Side-chain swaps in a nanobody against a head-tail adaptor protein

The target is the head-tail adaptor protein from Hyphomicrobiales: MSGIGALRHRLTHQTPLEVPDGAGGVARSFISVDMLWGAVEEVSTAYGLGEDRPRAARVLRVTVRAPNTIAAGDRLIHAGRVLAVESIIDADGRGRFHRIRCSEEQA

The starting binder is a nanobody, numbered sequentially along its chain: EVQLVESGGGVVQPGGSLRLSCAASGFTISTSALYWYRQAAGIERELIASILSSGFPDYVKSVKGRFTISRDNSENTMYLQMNSLRAEDTGLYYCAKFNTSGLYPRGKSHPDRVYWGQGTLVTVSS

The two are predicted to dock like this:
């Protein structure tokens, strides 16, 4: 399960949406804006050292075709799991694919 | 200028059907995520259905299986087919487009502006 040609996982791309909450503040939520195919690979499980309540976090690498509008702070939904988008780079140096580092906090 | 115009609302008995239309101008719907909201009297607007940029539909639980969102790219028009209507579906129905380009880098991706139509009234009553 390697390489860019293994883009078989369905991903829902969500962006932040802030709406007034009726009490003078805003509620932050996410709204789905696109569906795309990608490769999803687990890279590591990270554990928060020094935190009062340690939690495991999975670090995942997601590869999708360019162009797309995915940005840091967005979410990708994969099989019901929420992947927080942390960074994006040009995967192949030719602008055809993006490699996206994501994290998923373990329950 | 972006404009959305809803039509197709009316009075229908429980169990009936209606098809709502959202005619869009000022942008091409074939590559845009579009949304249907409804608003009952005294209640905040609620999202009920989405058609994503790819054309993929999504629904909230209360309408899934009864409502179908679609678009006709040649007429630049989105539709909501509503079947098995219930009294609680009564309300003002809006289509919406958010400015959610995803081009707000640095982790800031939220709409600067929401485009709404004027709404079309659906009344489900015996």
């Amino acid at each position: 399960m390697s390489g860019i040609g293994a883009l078989r996982h369905r991903l829902t791309h969500q962006t932040p949406l802030e709406v007034p909450d009726g009490a003078g503040g805003v509620a932050r939520s996410f709204i789905s804006v696109d569906m795309l195919w990608g490769a999803v690979e687990e890279v590591s499980t990270a554990y928060g050292l020094g935190e009062d309540r340690p939690r495991a976090a999975r670090v995942l690498r997601v590869t999708v075709r360019a162009p797309n509008t995915i940005a840091a702070g967005d979410r990708l939904i994969h099989a019901g799991r929420v992947l927080a988008v942390e960074s994006i780079i040009d995967a192949d140096g030719r602008g055809r694919f993006h490699r996206i580092r994501c994290s998923e906090e373990q329950a | 200028e972006v404009q959305l115009v809803e039509s197709g609302g009316g009075v229908v008995q429980p169990g009936g059907s209606l098809r709502l239309s959202c005619a869009a101008s000022g942008f091409t719907i074939s590559t845009s995520a579009l949304y249907w909201y409804r608003q009952a009297a005294g209640i905040e607007r609620e999202l009920i259905a989405s058609i994503l940029s790819s054309g993929f539909p999504d629904y909230v639980k209360s309408v899934k299986g009864r409502f179908t969102i679609s678009r006709d790219n040649s007429e630049n028009t989105m539709y909501l087919q509503m079947n098995s209507l219930r009294a609680e579906d009564t309300g003002l129905y809006y289509c919406a487009k958010f400015n959610t380009s995803g081009l707000y880098p640095r982790g800031k991706s939220h709409p600067d502006r929401v485009y709404w139509g004027q709404g079309t009234l659906v009344t489900v009553s015996s």

All structures here are computer models, and every effect on binding is predicted from them rather than measured.

Step 1. The binder's Leu52, in CDR2, rests against target Ser32, Val33 and Asp34. True or false: Leu52Asn strengthens predicted binding?

Result: False; predicted binding gets far weaker, and no reliable pose emerges. A polar amide is probably a poor substitute for leucine's hydrophobic bulk against this strand.

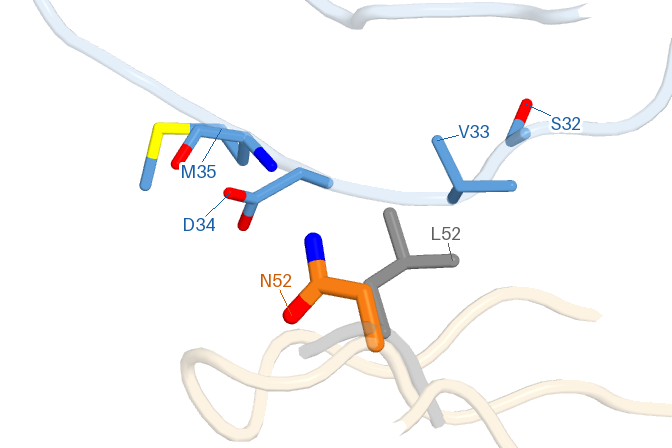
Leu52Asn overlaid on the earlier pose, with the old side chain gray, the new one orange and target Ser32 to Met35 blue. The close-ups each come from a single predicted structure, whose polar contacts are dashed; the discussion ignores those that don't recur across predictions.

Step 2. The binder's Phe56, also in CDR2, lies against target Met35. Is the Phe56Tyr variant expected to bind worse?

Result: No, about equally in the model, so the swap is dropped. The pose shifts, and Tyr56 keeps Met35 while touching and hydrogen-bonding to target Arg10. The added contacts bring no evident benefit.

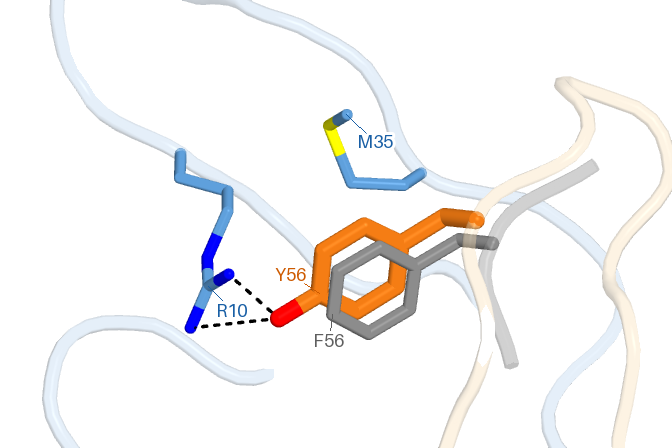
Phe56Tyr with target Arg10 and Met35.

Step 3. In the binder's CDR1, Tyr35 contacts target Ile31 and hydrogen-bonds to the Ser32 backbone. In CDR3, Gly102 grazes target Thr69 and Ala71. Could Tyr35Gln with Gly102Ser boost predicted affinity?

Result: No, predicted affinity falls sharply, and the binder cannot be placed reliably. Losing the aromatic ring is a plausible cause, though the swaps cannot be judged separately.

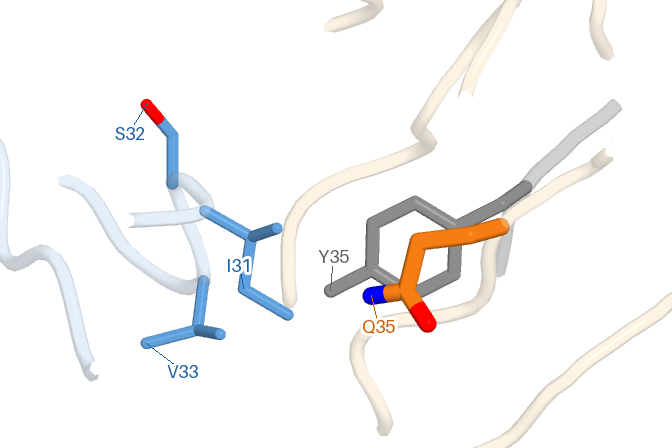
Tyr35Gln with target Ile31, Ser32 and Val33.

Step 4. The binder's Arg106, in CDR3, just brushes target Ala72. Will Arg106Lys let the modelled binder engage more strongly?

Result: No, about as strongly by prediction, and arginine stays. The pose shifts, but lysine keeps the same faint contact, suggesting that either positive side chain serves here.

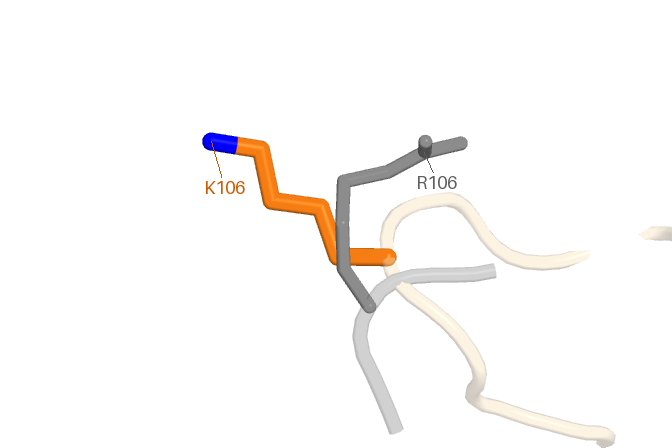
Arg106Lys, with no target residue near enough to draw.

Step 5. Near the binder's Arg106, which skims target Ala72, Ser109 has no lasting target contact. True or false: Arg106Glu with Ser109Val strengthens predicted binding?

Result: False; predicted binding gets weaker. The pose moves, and neither new residue holds a contact. Charge reversal or loss of the serine hydroxyl could be responsible.

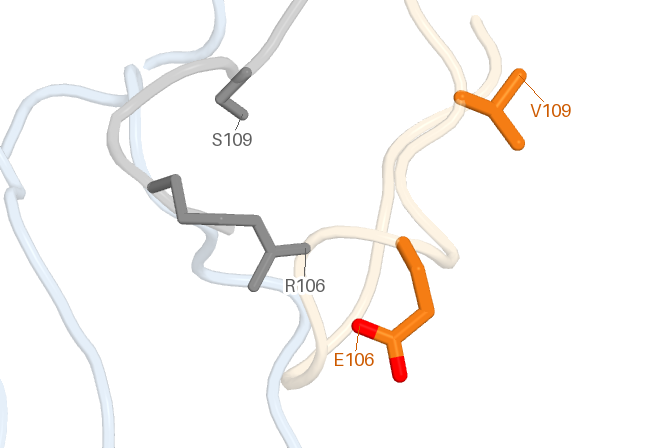
Arg106Glu and Ser109Val, with the old binder overlaid on the new pose and no target residue near enough to draw.

Step 6. The binder's Tyr35 meets target Ile31 and Ser32, while its Gly102 only just reaches Thr69 and Ala71. Is a variant with Tyr35Thr and Gly102Glu expected to bind worse?

Result: Yes, far worse by prediction, with no dependable pose. Threonine may be too short to replace tyrosine, or glutamate may not fit where glycine sits.

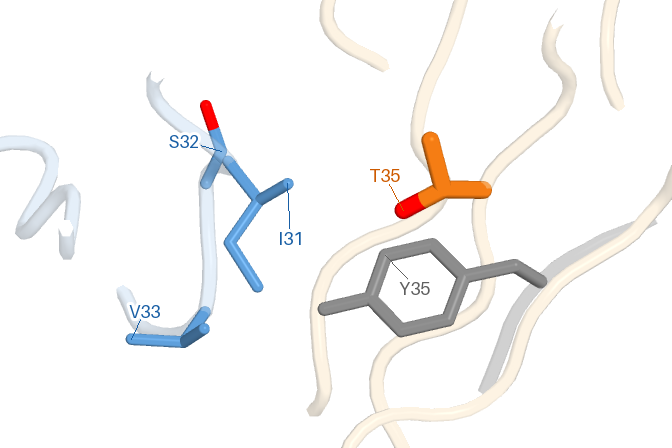
Tyr35Thr with target Ile31, Ser32 and Val33.

Step 7. The binder's Pro111, in CDR3, makes no consistent contact with the target. Could Pro111Leu raise predicted affinity?

Result: No, it is predicted to reduce binding, and the pose becomes uncertain. Lost contacts cannot explain this; a changed loop shape might.

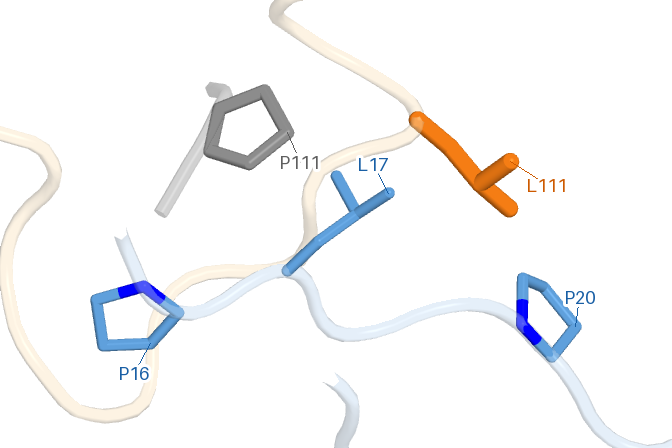
Pro111Leu overlaid on the earlier pose, with target Pro16, Leu17 and Pro20.

Step 8. The binder's Phe56 leans on target Met35, and its CDR3 residue His110 lightly touches target Glu18. Will Phe56Ser with His110Leu tighten modelled binding?

Result: No, the binder is predicted to engage far less strongly, without a trustworthy pose. Since tyrosine is tolerated at 56, removing the ring may be the cause, but His110Leu could contribute.

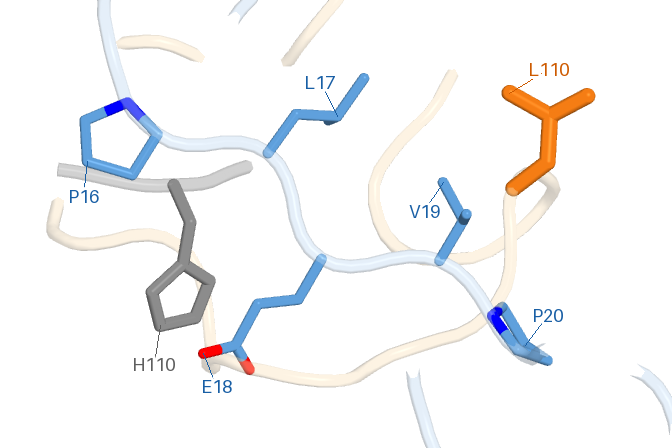
His110Leu overlaid on the earlier pose, with target Pro16 to Pro20.

Step 9. The running best still has Pro111, without a steady target partner. True or false: Pro111Phe strengthens predicted binding?

Result: False; computed binding gets weaker, and the binder's placement is unclear. Like leucine, phenylalanine may be too bulky for this part of the loop.

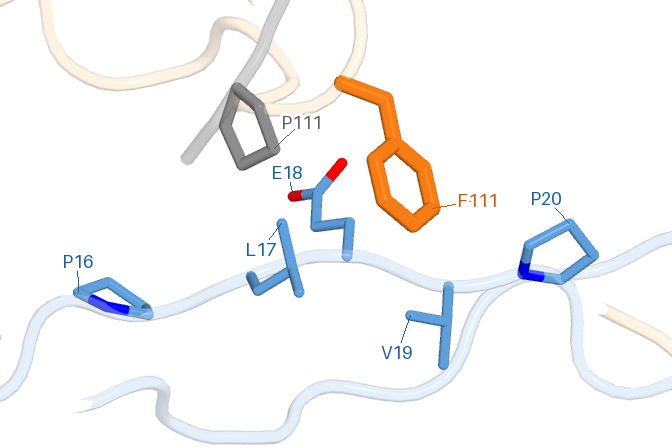
Pro111Phe with target Pro16 to Pro20.

Step 10. The binder's Gly107, in CDR3, has no regular contact with the target. Is the Gly107Ile variant expected to bind worse?

Result: Yes, worse in the model, and no convincing pose appears. The contacts offer no explanation, but the loop may need glycine's flexibility or small size.

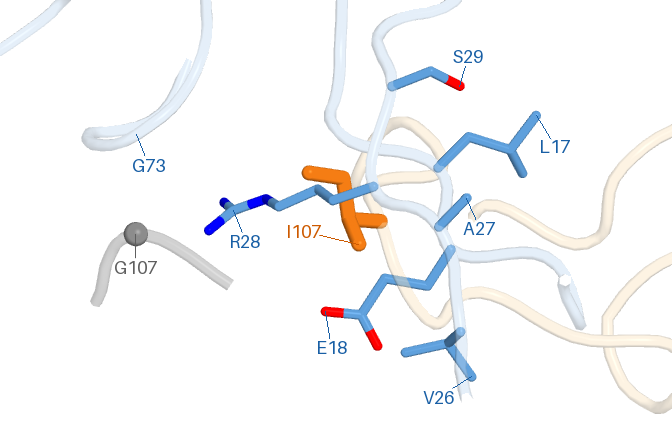
Gly107Ile overlaid on the earlier pose, with target residues including Leu17, Glu18 and Arg28.

Step 11. The binder's Pro111 holds on to no target residue. Could Pro111Val boost predicted affinity?

Result: No, predicted binding stays level, and proline is kept. Val111 touches target Leu17 and forms a hydrogen bond between its backbone and that of target Pro16. Being smaller than leucine or phenylalanine, valine may fit more easily.

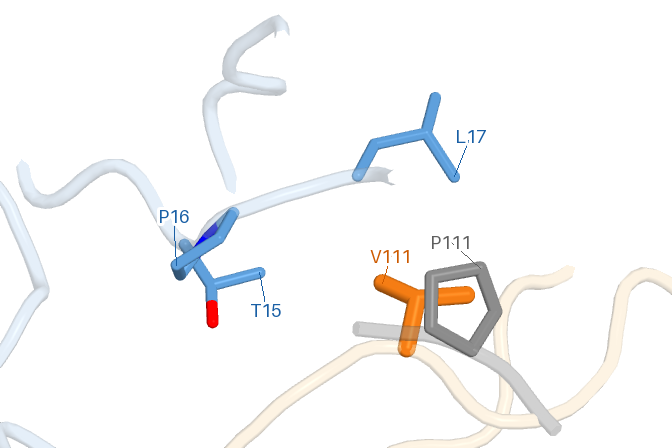
Pro111Val with target Thr15, Pro16 and Leu17.

Step 12. In the binder's CDR3, Phe98 sits against target Leu17 and Ile31, while Val114 has no stable contact. Will Phe98Leu with Val114Phe let the modelled binder engage more strongly?

Result: Yes, more strongly by prediction, and this becomes the running best. In a shifted pose, Leu98 keeps Ile31, and Phe114 covers both Leu17 and Ile31. The binder's Arg106 and Arg113 gain hydrogen bonds to the target backbone at Thr69 and Pro16, respectively. Relocating the ring may suit this hydrophobic patch, though neither swap can take the credit alone.

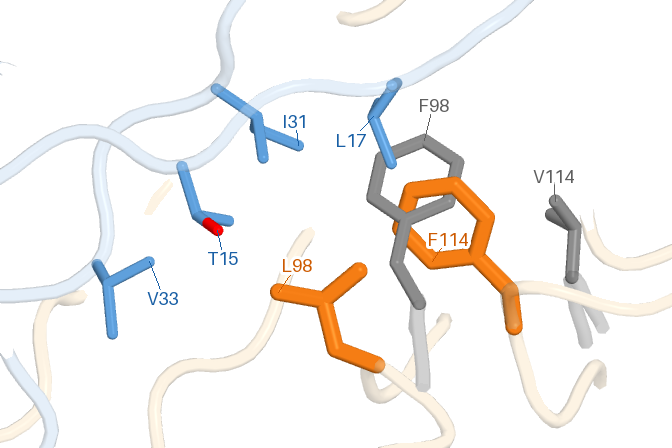
Phe98Leu and Val114Phe with target Thr15, Leu17, Ile31 and Val33.

Step 13. In the new running best, Leu52 still lies along target Ser32, Val33 and Asp34. True or false: Leu52Thr strengthens predicted binding?

Result: False; predicted binding gets much weaker, although Thr52 touches the same residues. The binder's Ser53 loses its packing against Asp34 and a hydrogen bond to the Val33 backbone. New hydrogen bonds link binder Ser53 to target Asp34, and binder Ser54 and Ser109 to the backbones of target Met35 and Glu18. These apparently cannot make up for leucine's larger nonpolar surface, which asparagine also lacks.

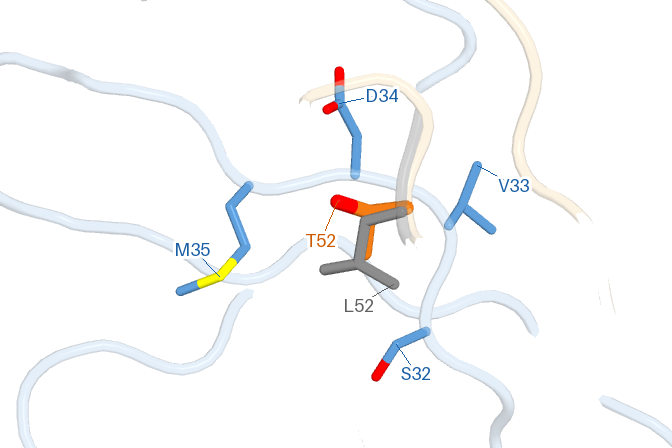
Leu52Thr with target Ser32 to Met35.

Step 14. The binder's Ala33, in CDR1, touches target Val33, and its Ser54, in CDR2, hydrogen-bonds to target Asp34 through backbone and side chain. Is a variant with Ala33Phe and Ser54Val expected to bind worse?

Result: Yes, far worse in the model, with no credible pose. Phenylalanine may crowd Val33, and valine has no hydroxyl for Asp34; either could matter.

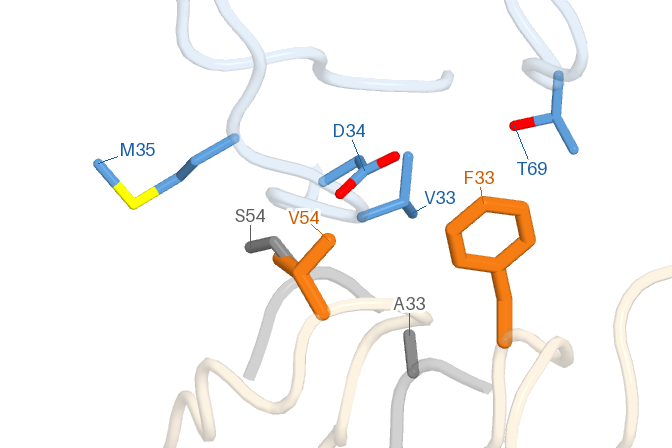
Ala33Phe and Ser54Val with target Val33, Asp34, Met35 and Thr69.

Step 15. The binder's Tyr35 still covers target Ile31 and bonds to the Ser32 backbone. Could Tyr35Asn alone raise predicted affinity?

Result: No, predicted affinity drops steeply, and the pose is unresolved. This isolates position 35, suggesting that asparagine, like glutamine and threonine, cannot reproduce tyrosine's combination of ring and far-reaching hydroxyl.

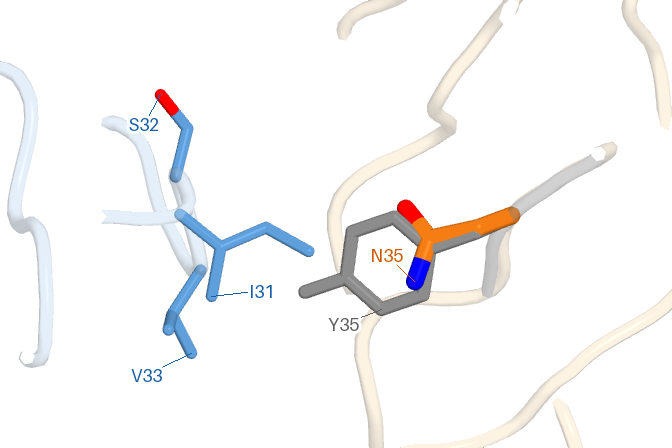
Tyr35Asn overlaid on the earlier pose, with target Ile31, Ser32 and Val33.

Step 16. The binder's Asp58, in CDR2, makes no lasting target contact. Will Asp58Glu let the modelled binder engage more strongly?

Result: Yes, more strongly by prediction, and the swap is kept. Glu58 hydrogen-bonds to target Ser32, probably because its extra methylene brings the carboxylate within reach.

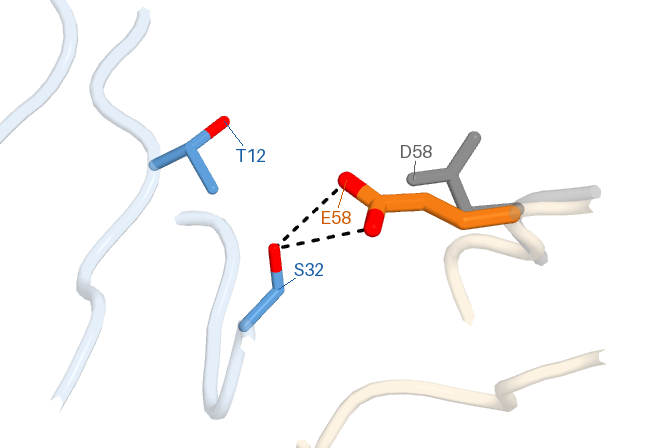
Asp58Glu with target Thr12 and Ser32.

The best design overall carries Asp58Glu, Phe98Leu and Val114Phe. It is predicted to bind far better than the start, with moderate confidence in its modelled interface.

Its sequence is: EVQLVESGGGVVQPGGSLRLSCAASGFTISTSALYWYRQAAGIERELIASILSSGFPEYVKSVKGRFTISRDNSENTMYLQMNSLRAEDTGLYYCAKLNTSGLYPRGKSHPDRFYWGQGTLVTVSS

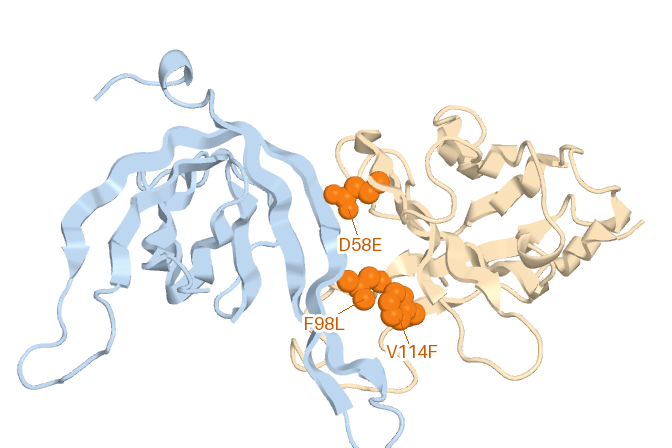
The final complex, with the target pale blue, the binder pale orange and the changed side chains as orange spheres.

The predictions favor a binder that grips the target strand from Ile31 to Met35. On the binder, that means tyrosine at 35, hydrophobic leucine at 52, glutamate at 58 and probably an aromatic ring at 56. Small Ala33 and the hydrogen bonds of Ser53 and Ser54 complete this surface, with framework Leu47 also touching target Ile31.

In CDR3, they favor Leu98 paired with Phe114 over the target's Leu17 and Ile31 patch. Around it, binder Ser109 and Arg113 hydrogen-bond to target Glu18 and Pro16. Binder Arg106 bonds to target Thr15 and Thr69 and forms a salt bridge with Asp74, which argues for keeping its positive charge. The predictions disfavor smaller polar residues at binder positions 35 and 52, isoleucine in place of Gly107, and bulky leucine or phenylalanine at 111.